# Side-chain swaps in an antibody Fv against a staphylococcal DegV protein

The target is the DegV domain-containing 15.5 kDa protein of Staphylococcus aureus.

Target sequence: MAKQIIVTDSTSDLSHEYLKQHNIHVIPLSLTIDGKSYTDQADISSSEYIDHIENDADVKTSQPPIGRFIETYEQLAQDDVEIISIHLSSGLSGTYNTAVQASHMVDGNITVIDSKSISFGLGYQIKQIVELVLLQSKKI

Starting Fv, numbered sequentially along each chain: VH: QVQLVQSGAEVKKPGASVKVSCKASGYTSDYAAAHWVRQAPGQGLEWMGRILVYIGTTKYAPRLQDRVTMTRDTSTSTVYMELSSLRSEDTAVYYCARTDPENEQYWGQGTTVTVSS VL: DVVMTQSPLSLPVTLGQPASISCKSSQSLLRGNNDRYLNWFQQRPGQSPRRLIYETSNRDSGVPDRFSGSGSGTDFTLKISRVEAEDVGVYYCMQRLFFPLTFGQGTRLEIK

Predicted structure:
Amino acid sequence: MAKQIIVTDSTSDLSHEYLKQHNIHVIPLSLTIDGKSYTDQADISSSEYIDHIENDADVKTSQPPIGRFIETYEQLAQDDVEIISIHLSSGLSGTYNTAVQASHMVDGNITVIDSKSISFGLGYQIKQIVELVLLQSKKI
Amino acid sequence: QVQLVQSGAEVKKPGASVKVSCKASGYTSDYAAAHWVRQAPGQGLEWMGRILVYIGTTKYAPRLQDRVTMTRDTSTSTVYMELSSLRSEDTAVYYCARTDPENEQYWGQGTTVTVSS
Amino acid sequence: DVVMTQSPLSLPVTLGQPASISCKSSQSLLRGNNDRYLNWFQQRPGQSPRRLIYETSNRDSGVPDRFSGSGSGTDFTLKISRVEAEDVGVYYCMQRLFFPLTFGQGTRLEIK
Repeated sequence: MAKQIIVTDSTSDLSHEYLKQHNIHVIPLSLTIDGKSYTDQADISSSEYIDHIENDADVKTSQPPIGRFIETYEQLAQDDVEIISIHLSSGLSGTYNTAVQASHMVDGNITVIDSKSISFGLGYQIKQIVELVLLQSKKI
Repeated sequence: QVQLVQSGAEVKKPGASVKVSCKASGYTSDYAAAHWVRQAPGQGLEWMGRILVYIGTTKYAPRLQDRVTMTRDTSTSTVYMELSSLRSEDTAVYYCARTDPENEQYWGQGTTVTVSS
Repeated sequence: DVVMTQSPLSLPVTLGQPASISCKSSQSLLRGNNDRYLNWFQQRPGQSPRRLIYETSNRDSGVPDRFSGSGSGTDFTLKISRVEAEDVGVYYCMQRLFFPLTFGQGTRLEIK
């Protein structure tokens, strides 16, 4: 019987209460737009971020260092644990690719997902995953 | 290119310990998973354990966990496997292998350890 | 421990002909829709092992395209479309989903 644990990044637009209720682990990132730094979810919304990209702004992300993923995955990886790591679009950040790189080194039950989304879209996908986990728990 | 060079062959008596080194040369990431795999004469492969080079945490095969210790020295790009309380059935070729973040995998040349009374 | 069972254990093949090696896991390696936990290794005579296939079907760098991997759940297959002399050696499957990591017992490929 595998316990599912969700890992994501700070761009999902999910409330702190929701994250805590469902034991969702968040690995934060920050954004730099035309030289100005923002803390994701605190200083800039995902829709504002997309607007800047569509207007050809110089956007840079500060993806989490690979070591943060390695530490998180190693701490969570147990025989009865299923790690579901879902992240903002690989088209917007290196975060997904960094998570994949960490998963190559930490053996075990780790799935890394490119949501191809951010903010509402990422949050929606996380909520769908949570719903599927709850359905599996009820069947048990 | 990345090469893994292991320490030389060893002959040991039962009850002794052996420590095998595996040094990476050429480009390598500080982020690697280093595995140890052994092969007794004429036999298949047995996974012994793994050390994550970056953080130093280990996972060992349960059959060996009381006797095996894996360590690393990041300043020399070297990992070590030490096996204590040696028995004749520990006679094998011991291999190290590294997996990097790009999922490229490299193998050492093997270290023959012979345990004889 | 998860047992990986290979068949055949000895595989004599004529040069240029196909070869197929089966690997069966004592527990399903399927997680969600992913079979990402099965690797294949080759050990040529007198050499260290090398990984050929990772995540069931992906060839490692430098592995010829005559090698292919497939399978799901408990049943996995390594195929060589046209065997060459350099393919002589022992082939192992390995699972990385459950600890400890475990290898199959090996399949010795020989040219008849």

All structures and effects on binding described here are computed predictions, plausible but not measured.

## VL Asn34 to Arg, Phe99 to Thr and Leu101 to Arg

VL Asn34, in CDR-L1, grazes target Thr111. In CDR-L3, Phe99 and Leu101 rest against target Asp107, and the Phe99 backbone hydrogen-bonds to target Asp79.

The modelled interface improves, and this mutant becomes the template for further swaps. Thr99 adds a side-chain hydrogen bond to Asp79, while Arg34 finds no lasting partner. VL Arg101 and VH Arg50 form salt bridges with Asp107, replacing one from VL Arg96. Polar partners probably suit these carboxylates, although the swaps' effects cannot be separated here.

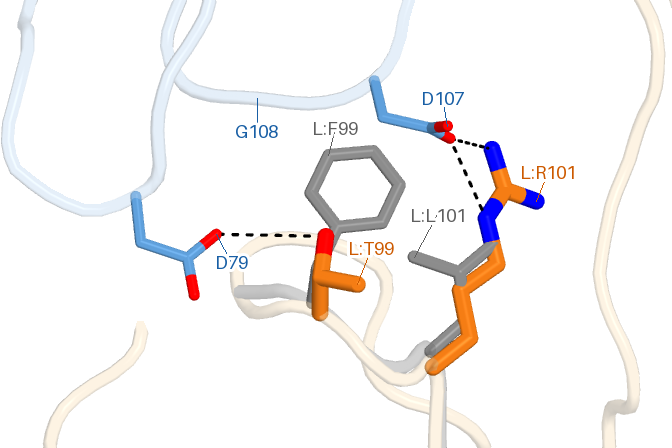
VL Phe99 to Thr and Leu101 to Arg near target Asp79 and Asp107, with old side chains gray, new ones orange and target residues blue. Dashes in these pictures mark polar contacts in a single prediction; some don't hold up in repeat predictions, and the text doesn't count them.

## VH Leu52 to Tyr, VL Arg31 to Tyr and VL Tyr37 to Asp

VH Leu52, in CDR-H2, lies against target Glu74 and Met105. Both CDR-L1 residues touch target Asn109, and Tyr37 also hydrogen-bonds to the target backbone at Ile110.

This mutant is expected to be a weaker binder and is set aside. The pose shifts: Tyr52 reaches target Val106 and Asp107, VL Tyr31 meets target Ala2 and Asn109, and Asp37 holds nothing steadily. VH Tyr31 leaves target Ile66 and Ile70, a loss of hydrophobic packing that may outweigh the new contacts.

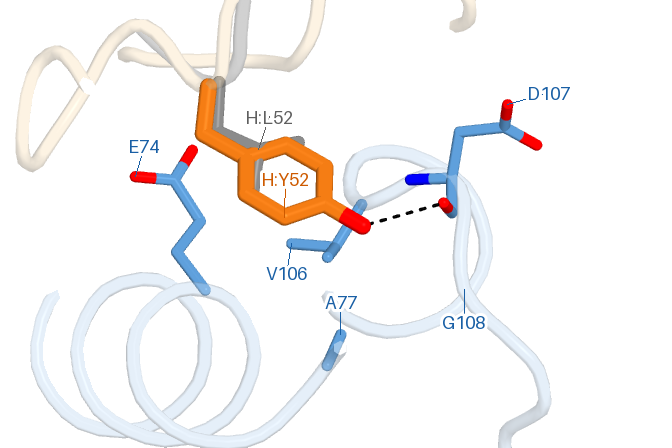
VH Leu52 to Tyr near target Glu74, Val106 and Asp107, with the old binder laid onto the new pose.

## VH Tyr31 to Phe and Ile55 to Asp

VH Tyr31, in CDR-H1, covers target Ile66, Ile70 and Met105. Ile55, in CDR-H2, leans on target Glu71 and Glu74.

The modelled interface deteriorates sharply, so the template stays. The mutant cannot be placed reliably, leaving no contacts to inspect. Repulsion between Asp55 and the glutamates is a plausible cause, but losing the tyrosine hydroxyl may also matter.

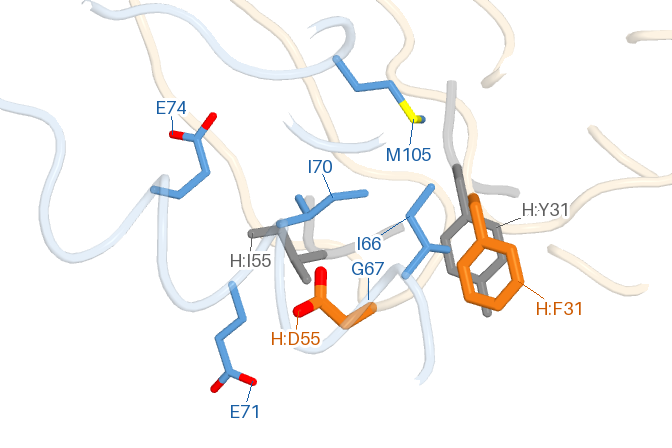
VH Tyr31 to Phe and Ile55 to Asp beside target Ile66, Ile70, Glu71, Glu74 and Met105.

## VH Asp30 to Thr and Val53 to Leu

Neither Asp30 in CDR-H1 nor Val53 in CDR-H2 touches the target consistently.

The result is expected to be a stronger binder, and both swaps enter the template. The new residues also lack steady partners, so contacts do not explain the gain. They might help shape the loops carrying VH Tyr31 and Leu52.

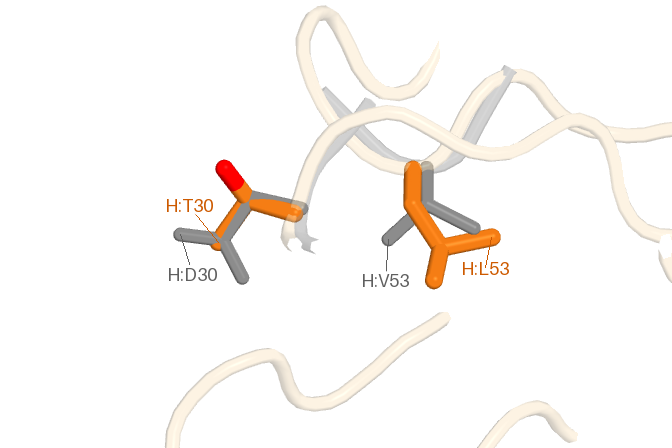
VH Asp30 to Thr and Val53 to Leu, with no target residue close enough to draw.

## VL Arg34 to Asn and Arg101 to Leu

These swaps restore two starting residues. VL Arg34 has no regular partner, whereas Arg101 pairs with target Asp107.

The modelled interface is about as good as before, and the template keeps both arginines. Asn34 brushes target Thr111, Leu101 lies against Asp107, and VL Arg96 regains its salt bridge to that aspartate, perhaps compensating for those lost. By elimination, VL Thr99 may have supplied much of the first mutant's gain.

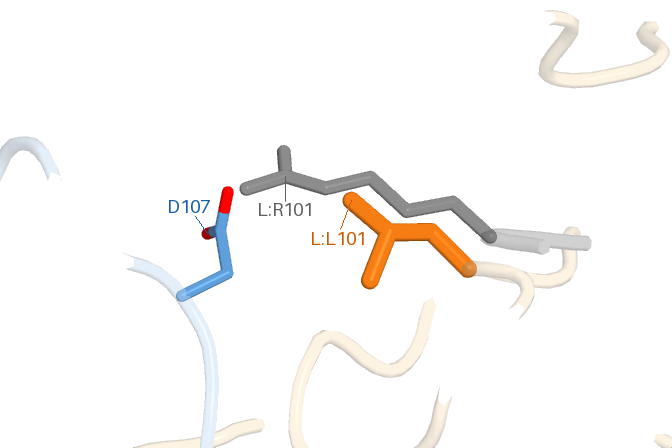
VL Arg101 to Leu beside target Asp107.

## VH Tyr31 to Asp and Pro101 to Thr

VH Tyr31 sits on target Ile66, Ile70 and Met105. Pro101, in CDR-H3, touches target Ile66, Gln101 and Met105, and its backbone hydrogen-bonds to target His104.

A much weaker binder is expected, and neither swap is kept. Asp31 only skims Ile66 and Met105. Thr101 still contacts both, but its backbone bonds to Gln101 instead of His104. A short, charged side chain probably covers this hydrophobic patch poorly, and removing proline may loosen the loop.

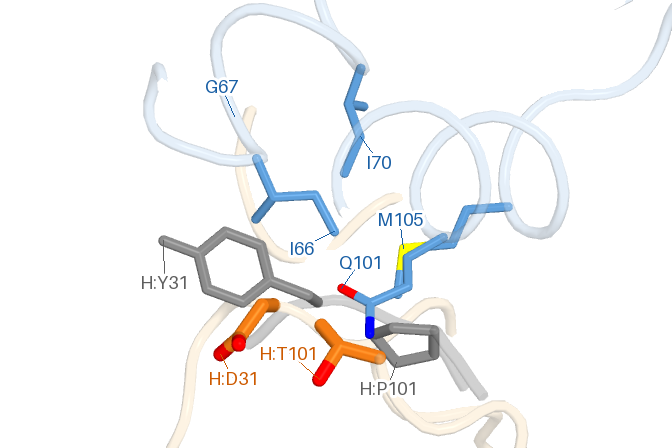
VH Tyr31 to Asp and Pro101 to Thr near target Ile66, Ile70, Gln101 and Met105.

## VH Gln105 to Asp and VL Thr99 to Leu

VH Gln105, in CDR-H3, makes no persistent contact, and in this template VL Thr99 only brushes target Asp79.

The modelled interface improves slightly, making this the new template. Leu99 settles against target Asp107, VH Lys59 gains a hydrogen bond to the target backbone at Ala77, and Asp105 remains unengaged. The added packing may help, though an indirect effect of Asp105 is also possible.

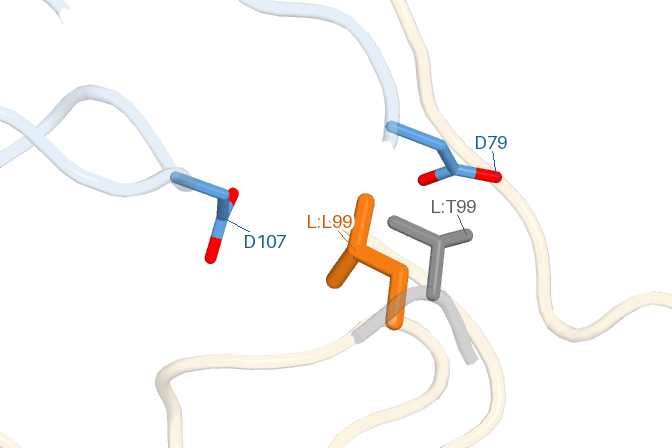
VL Thr99 to Leu near target Asp79 and Asp107.

## VH Glu104 to Lys and VL Arg101 to Leu

VH Glu104, in CDR-H3, has no stable target partner, while VL Arg101 forms a salt bridge with target Asp107.

Predicted binding is essentially unchanged, and the template stands. Lys104 engages nothing, Leu101 hardly reaches Asp107, and the VL Leu99 backbone gains a bond to target Asp79. Again, the Arg101 salt bridge appears dispensable.

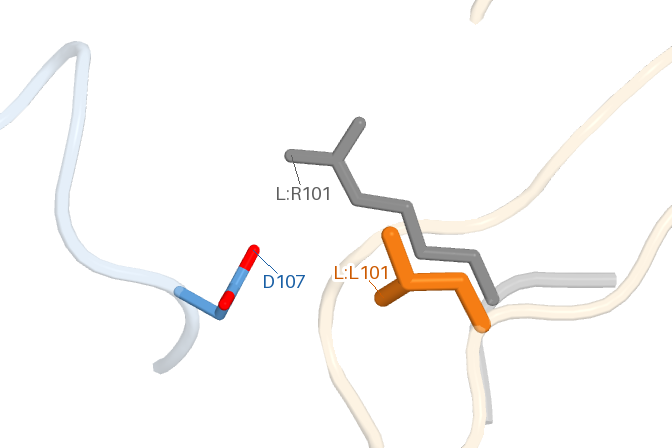
VL Arg101 to Leu next to target Asp107.

## VH Glu102 to Gln and VL Leu99 to Phe

VH Glu102, in CDR-H3, hydrogen-bonds to target Gln101, and VL Leu99 rests on target Asp107.

The modelled interface holds level, so the swaps are not adopted. Gln102 lightly touches target Gln101 and His104, and the Phe99 backbone bonds to target Asp79. New hydrogen bonds from VL Arg36 and Arg96 may offset losses that include the VH Arg50 bridge to Asp107.

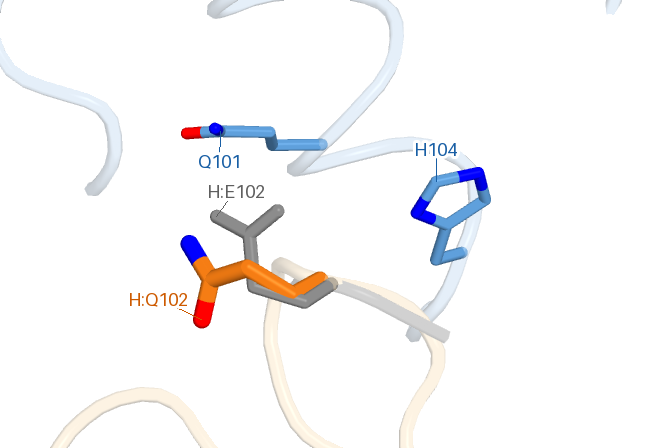
VH Glu102 to Gln beside target Gln101 and His104.

## VH Tyr54 to Met and VL Tyr37 to His

VH Tyr54, in CDR-H2, lies over a target helix at Gly67 and Glu71. VL Tyr37 here skims target Gly108, Asn109 and Ile110.

This mutant is expected to be a far weaker binder and is dropped. Met54 keeps the helix contacts and adds target Ile70, but His37 disengages and VH Tyr31 loses target Met105. A flat ring may fit over the glycine better than a flexible chain, and histidine may be too short to replace tyrosine.

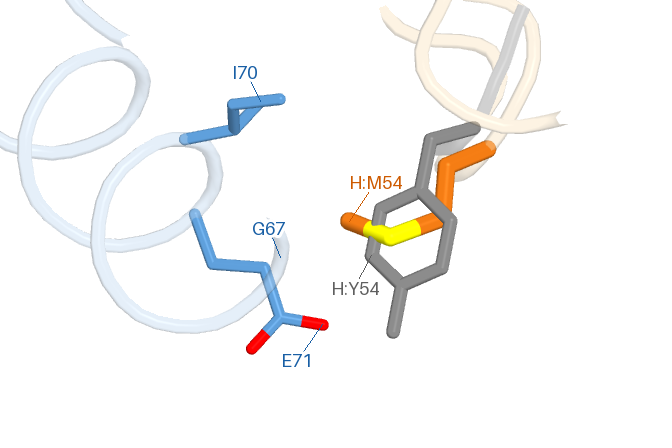
VH Tyr54 to Met against target Gly67, Ile70 and Glu71.

## VL Leu99 to Thr and Pro100 to Ser

VL Leu99 contacts target Asp107, while its CDR-L3 neighbor Pro100 has no steady partner.

A slightly stronger binder is expected, and the template takes both swaps. Thr99 nestles against target Ala77 and Gln78 and bonds to target Asp79 through both backbone and side chain. VL Arg96 gains hydrogen bonds to the target backbone at Ser103, His104 and Val106. Ser100 makes no lasting contact but may let the loop settle closer.

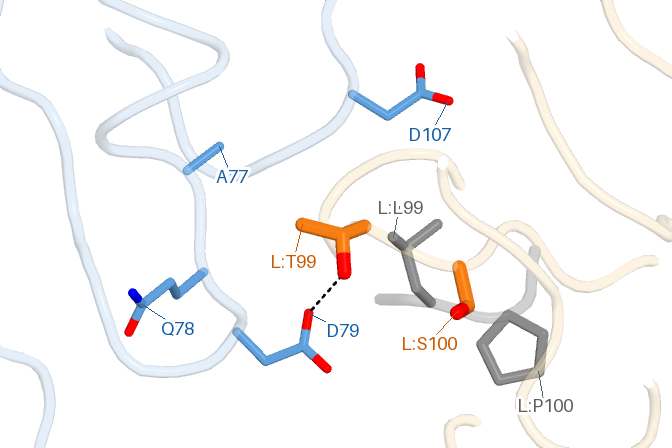
VL Leu99 to Thr and Pro100 to Ser near target Ala77, Gln78, Asp79 and Asp107.

## VH Ala32 to Leu and Thr99 to Tyr

VH Ala32, in CDR-H1, just reaches target Met105. VH Thr99, in CDR-H3, grazes target His104 and Met105.

The modelled interface deteriorates severely, and the template is retained. No dependable pose emerges, so the cause is uncertain. Both replacements are bulkier and may crowd the space that receives Met105.

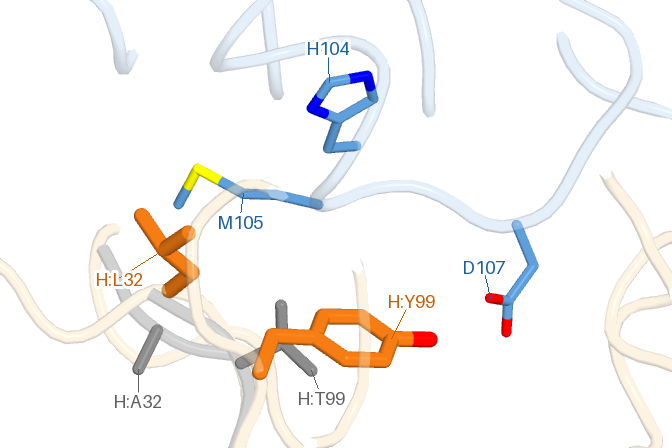
VH Ala32 to Leu and Thr99 to Tyr near target His104, Met105 and Asp107.

## VL Thr99 to Ser and Arg101 to Leu

VL Thr99 touches target Ala77 and Gln78 and bonds to target Asp79, while VL Arg101 pairs with target Asp107.

The mutant is expected to be a slightly weaker binder and is not carried forward. Ser99 preserves the hydrogen bonds but loses the packing, and Leu101 touches Asp107 without a salt bridge. Since Leu101 is tolerated in earlier mutants, threonine's missing methyl group is the likelier cause.

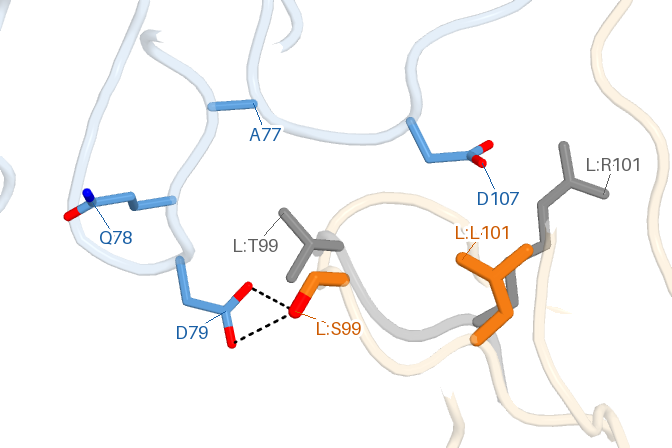
VL Thr99 to Ser and Arg101 to Leu beside target Ala77, Gln78, Asp79 and Asp107.

## VH Thr57 to Lys and Asn103 to Tyr

VH Thr57, in CDR-H2, hydrogen-bonds to target Glu74, and Asn103, in CDR-H3, leans on target His104.

The modelled interface neither improves nor deteriorates appreciably, leaving the template in place. Lys57 touches Glu74 without the hydrogen bond, and Tyr103 stays on His104. A new salt bridge from VH Lys59 to Glu74 may balance the lost bond and reduced packing elsewhere.

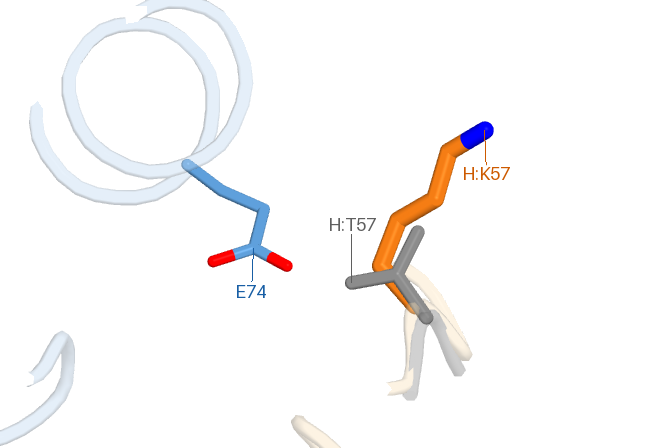
VH Thr57 to Lys beside target Glu74.

## The final design and what the target wants

The best design carries VH Thr30, Leu53 and Asp105 with VL Arg34, Thr99, Ser100 and Arg101. It is expected to be a far stronger binder than the starting Fv, and its interface is predicted with confidence.

Final sequence: VH: QVQLVQSGAEVKKPGASVKVSCKASGYTSTYAAAHWVRQAPGQGLEWMGRILLYIGTTKYAPRLQDRVTMTRDTSTSTVYMELSSLRSEDTAVYYCARTDPENEDYWGQGTTVTVSS VL: DVVMTQSPLSLPVTLGQPASISCKSSQSLLRGNRDRYLNWFQQRPGQSPRRLIYETSNRDSGVPDRFSGSGSGTDFTLKISRVEAEDVGVYYCMQRLFTSRTFGQGTRLEIK

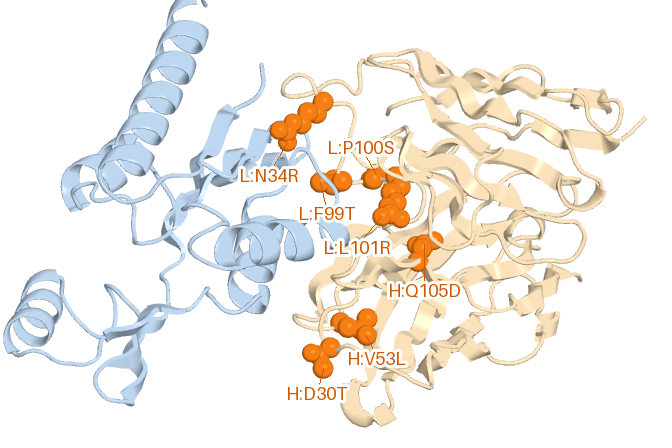
The final complex, with the target pale blue, the binder pale orange and side chains that differ from the start as orange spheres.

The predictions favor nonpolar cover for target Ile66, Gly67, Ile70 and Met105, supplied by the rings of VH Tyr31 and Tyr54 together with VH Leu52, Ile55 and Pro101. Around this patch they favor polar partners: VH Arg50 for target Glu74, VL Thr99 for target Asp79, VL Arg96 for target Asp107 and the nearby backbone, and VL Tyr37 for the target backbone at Ile110. VL position 101 accepts arginine or leucine, and loop positions without direct contacts, such as VH 30 and 53, are worth varying.

The warnings all come from combined swaps, so individual blame is tentative. The predictions disfavor aspartate at VH 31 or 55, added bulk at VH 32, 52 or 99, and giving up the tyrosines at VH 31, VH 54 and VL 37.